User: The target is a toxin from Candidatus Shapirobacteria, possibly just one domain of it.

Target sequence: MKFEPLNFQWDEGNQNKNWQKHQVSKTESEEIFFDNYKIVINDFLHSDKEKRWILFGKTKQKRILYTVFTIRKKIIRIISARDANKKEKKLYEKKARNSKIQK

Starting minibinder, 83 residues: DNDDDEELDKVNPELREARDVQFMLRERWVFANEGGAKALKREALRMLKASKSPYARRVLTNFLKLQYGLTDAEVARQAREVQ

Backbone model:
């Protein structure tokens, strides 16, 4: 998936939600899209009505996030962003380690 | 369109099962080599054949369609035929 150039949609429906629920700022949720070791995969549970993706990525402050997003007219809309749980962090860390070894 | 609250999903046992299946599929897919991908496809078909949960069935079906390029008809047929 290409993210260049990245544009994000923020409106009343999503601009405050992730801070209020999970203390994830807009800046943090955008940063993870530039993480070279991010994992992006389709959201198989929320199927064909609107395509959604799940991103595991690390912020500049080393926070590992789980983020659900969609793309509308080539603009990224972040639906949800929270801290990765223990097994999600392990998945991210294993992938990042393998990428460094392969390089 | 900001209604996808993961907390509601956590309290629903059927959604929790589906999310667990999705995580397992995701983890195996990310690290699969060619043989592992073949084994994962077969396991997903077996799980689909055995599952009575609509949400878990949705996850498995979409996984097979998106990652292996199967149509709905192919998913249904292959799930019936899988050993």

What site does the binder cover?

Advisor: It centers on a target loop bearing F44 and L45, which binder helices 2 and 4 flank. Helix 2 also covers the target's strand residue I41 and a helix carrying K87, L91 and K95. All structures here are predicted, and every binding outcome is computed from them, not measured.

User: The start is our first baseline. Binder E27, in helix 2, rests on target L91. Which way does affinity move with E27->K?

Advisor: It is predicted to stay put. Lysine also rests on L91, so the charge probably matters little. E27 remains.

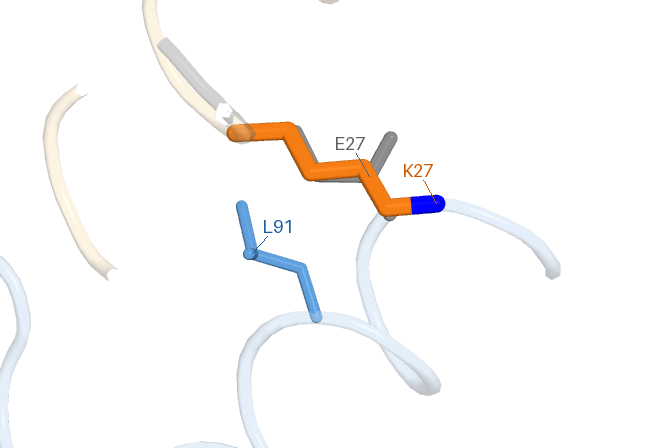
E27->K beside target L91, with the old side chain gray, the new one orange and target residues blue. Here and below, any dashes link polar atoms that lie close in one sampled model; a bond that most other predictions lack is treated as absent in the text.

User: Binder D1, in the opening loop, forms salt bridges with target R72 and R77. Does D1->N loosen the hold?

Advisor: No, the modelled hold is about the same. Asparagine finds no lasting partner, suggesting those bridges are dispensable. D1 stays.

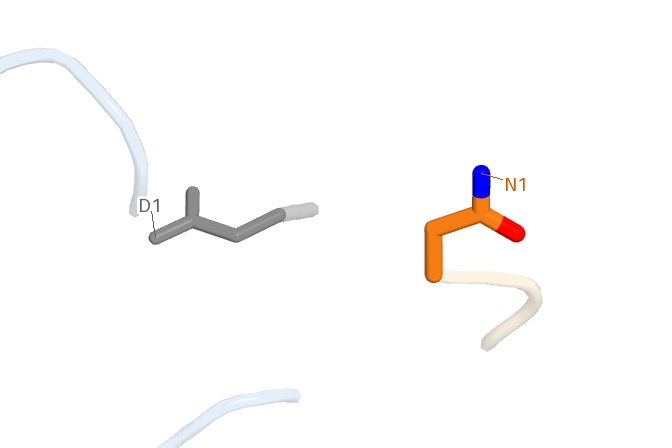
D1->N, with the old binder overlaid on the new pose and no target residue close enough to draw.

User: Binder Q67, in helix 4, lies against target F44. Is Q67->E worse at binding than the baseline?

Advisor: Yes, it is predicted to be worse, so Q67 stays. The F44 contact persists while salt bridges elsewhere rearrange. A negative charge may be costly beside that nonpolar ring.

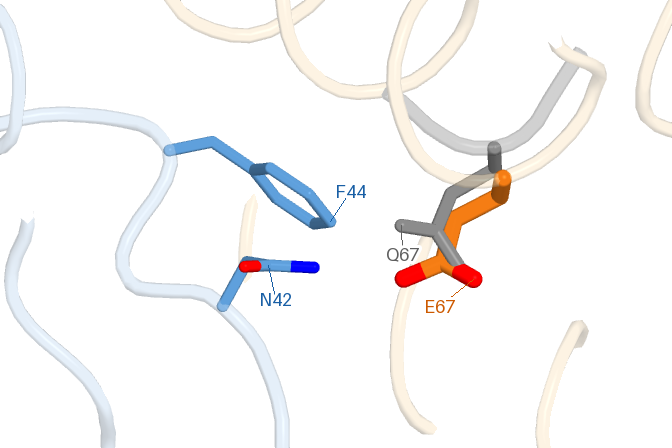
Q67->E with target N42 and F44.

User: Binder D9, in helix 1, has no consistent target contact. Should D9->A go forward?

Advisor: Yes, it boosts predicted binding and sets a new baseline. Alanine has no partner either, but binder N2 gains hydrogen bonds to target D43 and H46, and binder D1 trades target R77 for K17. Alanine favors helices and may settle this acidic stretch.

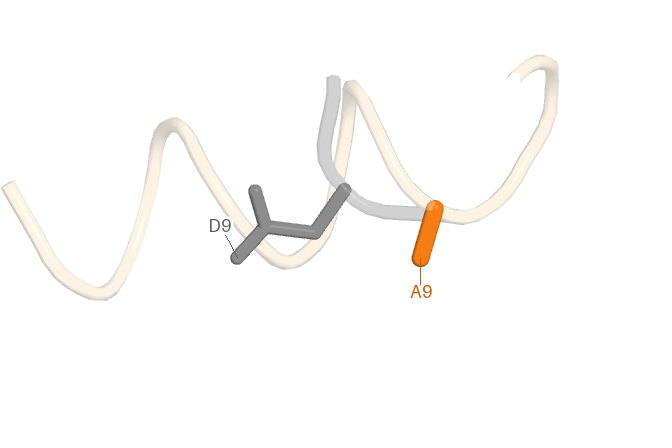
D9->A, with the old binder overlaid on the new pose and no target residue close enough to draw.

User: Binder D1 now pairs with target K17. Up, down or flat: binding after D1->N on this baseline?

Advisor: Flat, by prediction. Asparagine only grazes target K21, so this salt bridge also seems expendable. D1 stays.

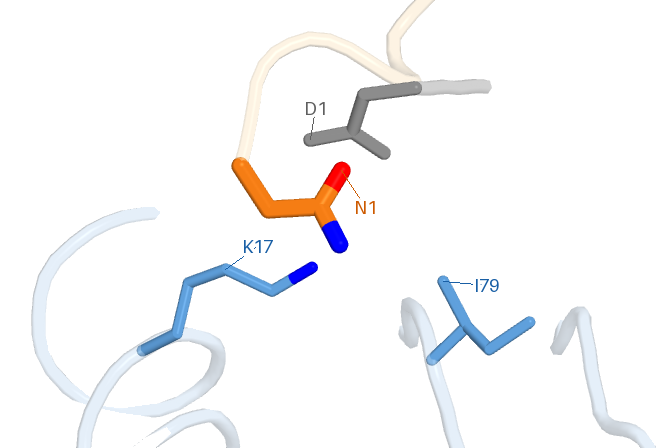
D1->N near target K17 and I79, with the old binder overlaid on the new pose.

User: Binder Q22, in helix 2, touches target F44 and hydrogen-bonds to the backbone of F44 and L45. Where does Q22->S take affinity?

Advisor: Nowhere much, in the prediction. The shorter serine loses both bonds and just brushes F44; the contacts don't explain why that is tolerated. Q22 remains.

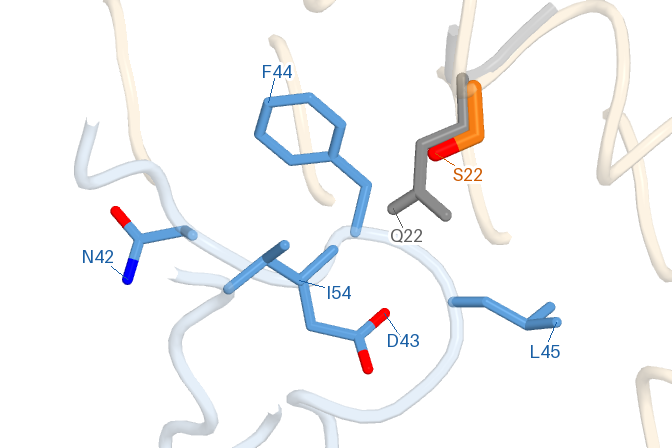
Q22->S with target N42, D43, F44, L45 and I54.

User: Binder R19, in helix 2, sits near target R82, another positive charge. Does R19->F weaken the hold?

Advisor: No, the predicted hold becomes firmer, and the swap joins the baseline. Phenylalanine lies against target L45, and binder V30 reaches target I39. Replacing repulsion with nonpolar contact is the likely benefit.

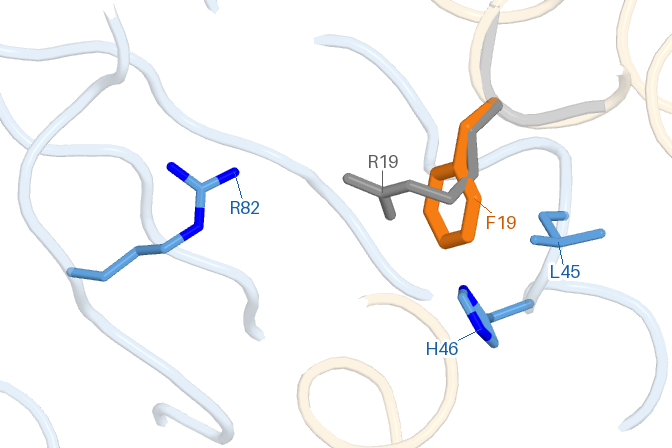
R19->F with target L45, H46 and R82.

User: Binder R58, in helix 4, lies along target L45 and forms a salt bridge with target D48. Does R58->M bind worse than the baseline?

Advisor: Yes, it is expected to, so R58 stays. Methionine only skims target F44, L45 and D48. The lost packing and charge pairing may matter on this baseline, though that explanation is tentative.

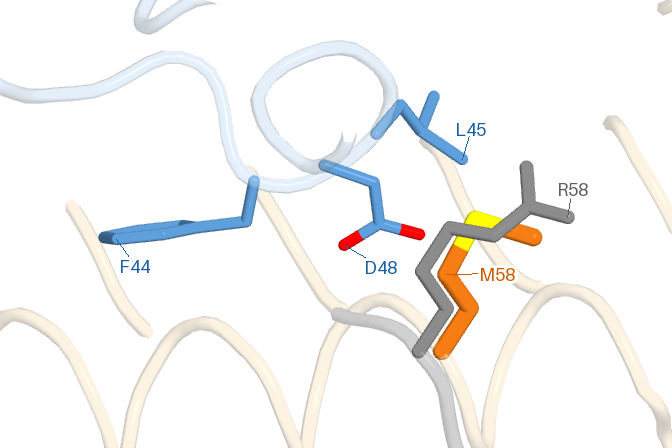
R58->M with target F44, L45 and D48.

User: Binder A37, in helix 3, makes no stable target contact. Should A37->K be carried forward?

Advisor: No, it undermines predicted binding. Lysine finds no partner, while binder N2 loses its bond to target H46 and binder E6 its bridge to target R82. The effect seems indirect, and its cause is unclear.

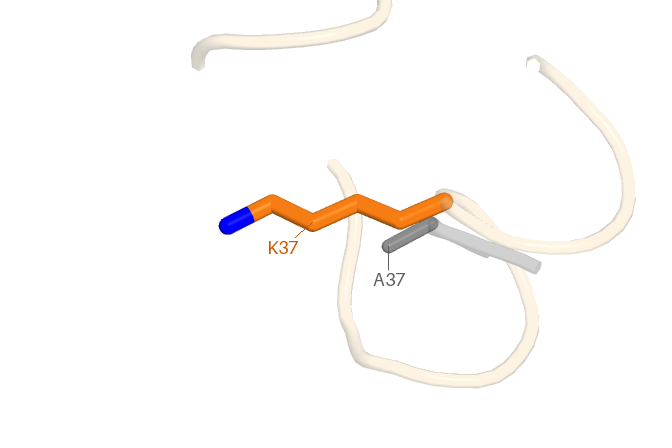
A37->K, with no target residue close enough to draw.

User: Binder V30, in helix 2, nestles against target I39 and K95. Is binding up, down or flat after V30->S?

Advisor: Down, as modelled, so V30 stays. A backbone hydrogen bond to K95 replaces the packing. Small, polar serine probably covers this patch less well.

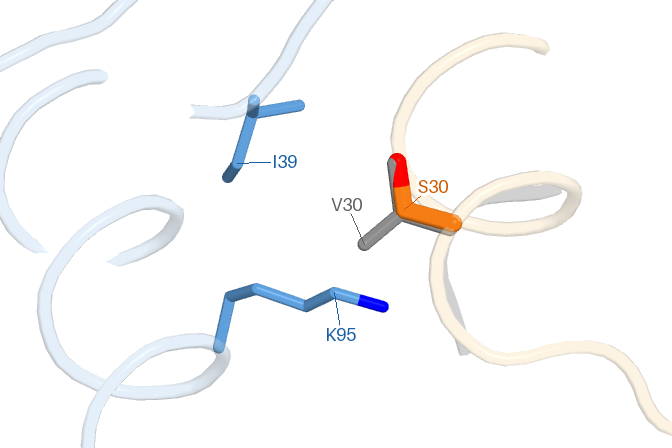
V30->S with target I39 and K95.

User: Back to binder R58, against target L45 and D48. Which way does affinity move with R58->K?

Advisor: Predicted affinity holds level. Lysine preserves the packing and the D48 salt bridge, which plausibly makes it an adequate substitute. R58 remains.

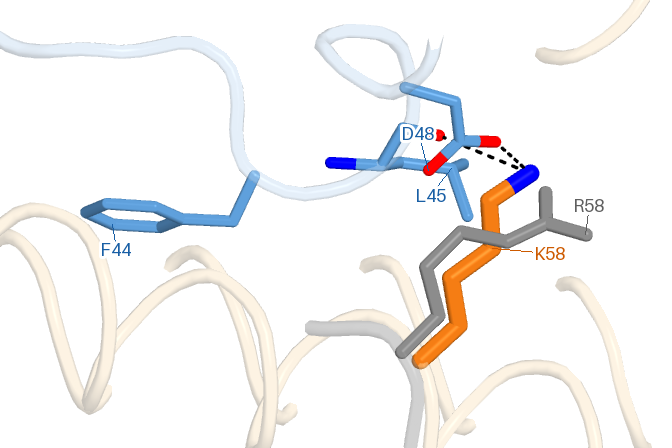
R58->K with target F44, L45 and D48.

User: Binder N62, in helix 4, touches target F44 and hydrogen-bonds to its backbone and to target D48. Does N62->W reduce the hold?

Advisor: Yes, the computed hold is reduced, so N62 stays. Tryptophan touches both residues but makes neither bond, suggesting that bulk cannot replace those polar links.

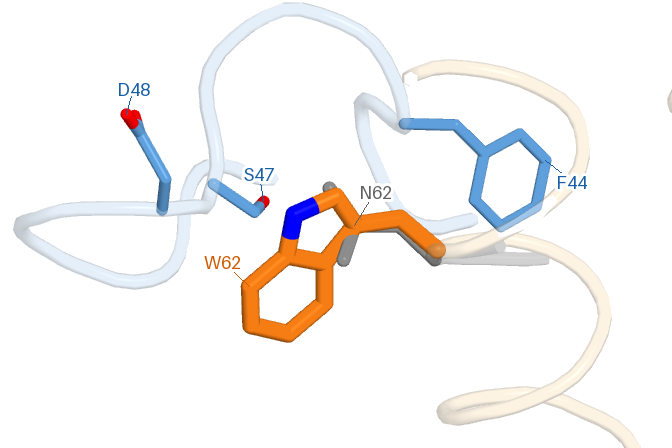
N62->W with target F44, S47 and D48.

User: Binder L15, in helix 2, only grazes target L45. Is L15->M worse than the baseline?

Advisor: No, their predicted binding is comparable. Methionine also just grazes L45, so the position looks peripheral. L15 remains.

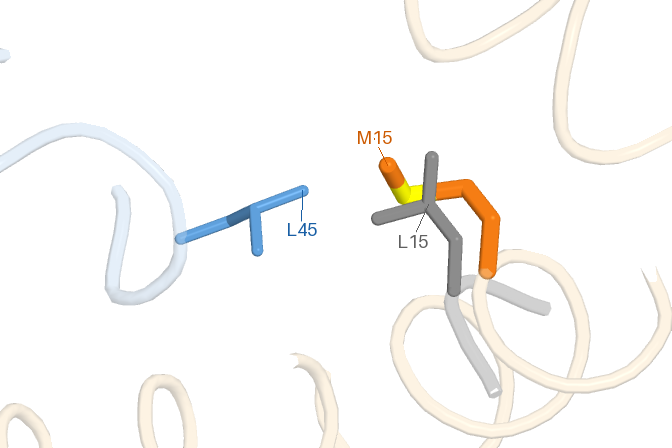
L15->M with target L45.

User: This round returns to binder N62 and its hydrogen bonds to target F44 and D48. Should N62->I be adopted?

Advisor: No, predicted binding is far worse. Isoleucine contacts target F44, S47 and D48 without either bond. Binder W29 also loses target I41, and binder L66 loses F44. The missing bonds probably hurt again, perhaps compounded by isoleucine's branched shape.

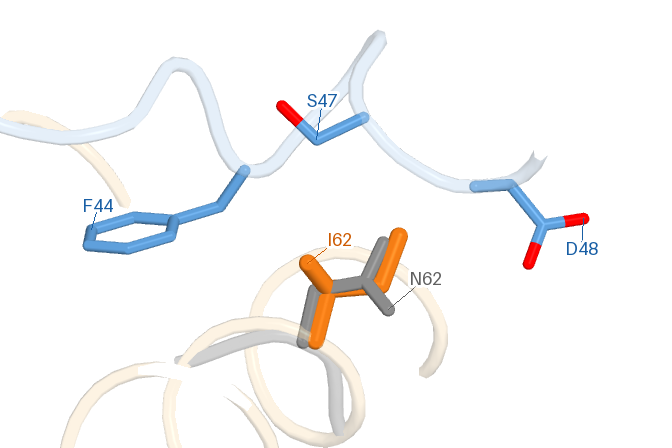
N62->I with target F44, S47 and D48.

User: Binder R58 still meets target L45 and D48. Up, down or flat after R58->W?

Advisor: Sharply down, by prediction, so R58 stays. Tryptophan touches both and hydrogen-bonds to the L45 backbone, but the salt bridge disappears, as does binder N62's bond to D48. The large ring may disturb its neighbors' fit.

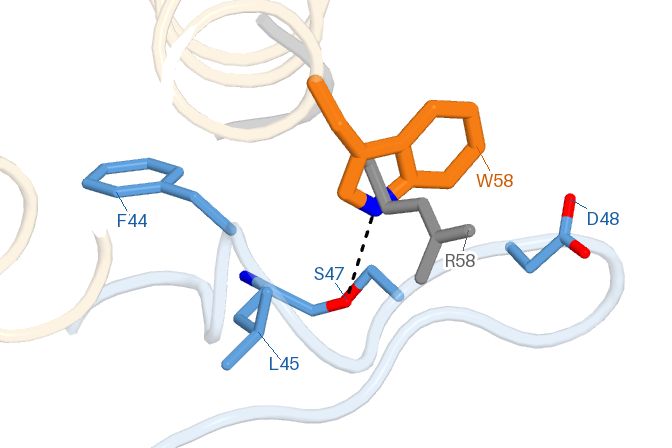
R58->W with target F44, L45, S47 and D48.

User: Binder D5, in helix 1, touches and hydrogen-bonds to target H46. Where does affinity go with D5->I?

Advisor: Downward, in the prediction, so D5 stays. Isoleucine still touches H46 but cannot make that bond, and binder N62 loses its bond to target D48. The histidine appears to prefer a polar partner here.

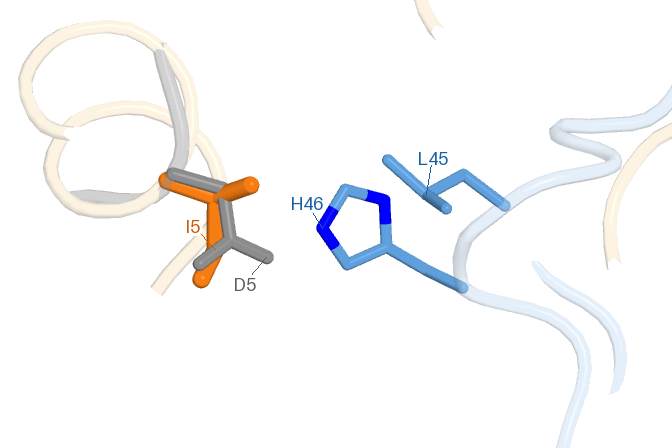
D5->I with target L45 and H46.

User: Binder R26, in helix 2, lies against target I41, F56 and L91. Does R26->I loosen the hold?

Advisor: No, the modelled hold is firmer, making this the baseline. Of the three, isoleucine keeps only I41, but binder F19 gains target H46 and binder V30 gains target L91. A compact, uncharged side chain probably suits this hydrophobic patch better.

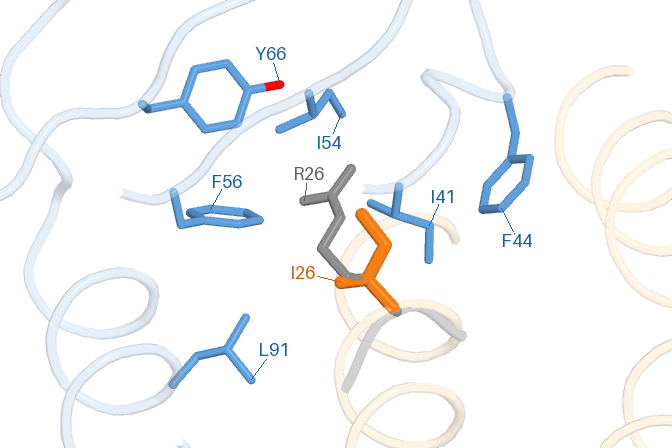
R26->I with target I41, F44, I54, F56, Y66 and L91.

User: Binder V59, in helix 4, rests on target L45. Is V59->M worse at binding than the baseline?

Advisor: No, they are predicted to be comparable. Methionine reaches target F44 as well as L45, but the extra contact apparently adds little. V59 remains.

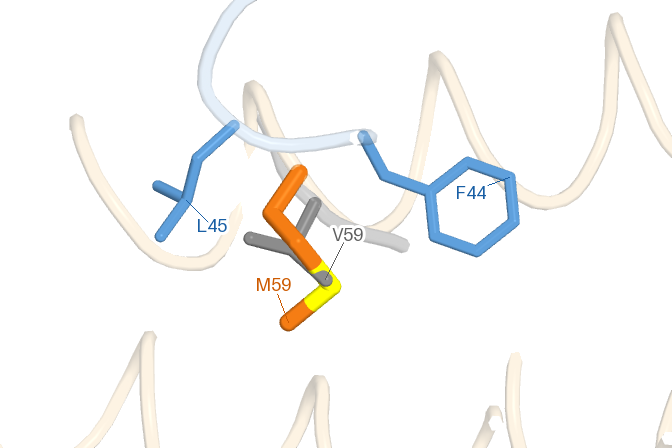
V59->M with target F44 and L45.

User: On this baseline, binder R58 keeps its contact with target L45 and its bridge to target D48. Should R58->P go in?

Advisor: It is optional: predicted binding is about the same, and R58 stays. Proline merely brushes target F44. The contacts don't explain this, given methionine's setback and proline's tendency to disrupt helices. The baseline has changed since then, and here the bridge seems unnecessary.

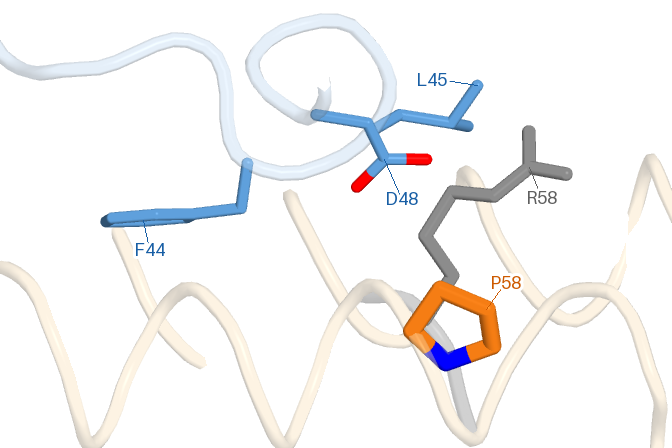
R58->P with target F44, L45 and D48.

User: Which design ranks highest overall?

Advisor: The one carrying D9->A/R19->F/R26->I. It is predicted to bind far better than the start, with a confidently modelled interface.

Its sequence: DNDDDEELAKVNPELREAFDVQFMLIERWVFANEGGAKALKREALRMLKASKSPYARRVLTNFLKLQYGLTDAEVARQAREVQ

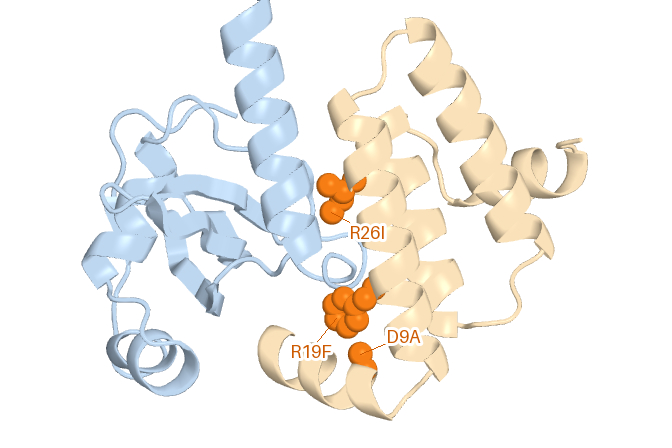
The whole final complex, with the target pale blue, the binder pale orange and side chains that differ from the start as orange spheres.

User: What does this target want from a binder?

Advisor: The predictions favor a largely nonpolar face on binder helix 2: F19 against target L45 and H46, I26 against target I41, and V30 against target I39, L91 and K95. Arginine at 19 or 26 and serine at 30 fare worse. Binder F23, W29, F31, F63 and L66 add hydrophobic contacts, though no round tests them.

They also favor small polar side chains where the target loop offers hydrogen bonds: binder N62 for the target's F44 backbone and D48, and binder D5 for target H46. Neutral glutamine beats glutamate at binder 67, beside target F44. Away from direct contact, alanine beats aspartate at binder 9 and lysine at 37.

Binder 58 accepts arginine, lysine or, on the final baseline, proline, whereas methionine lowers predicted binding. Binder positions 1, 15, 22, 27 and 59 tolerate the swaps tried. Above all, the predictions argue against tryptophan at 58 and hydrophobic replacements at 62, especially isoleucine.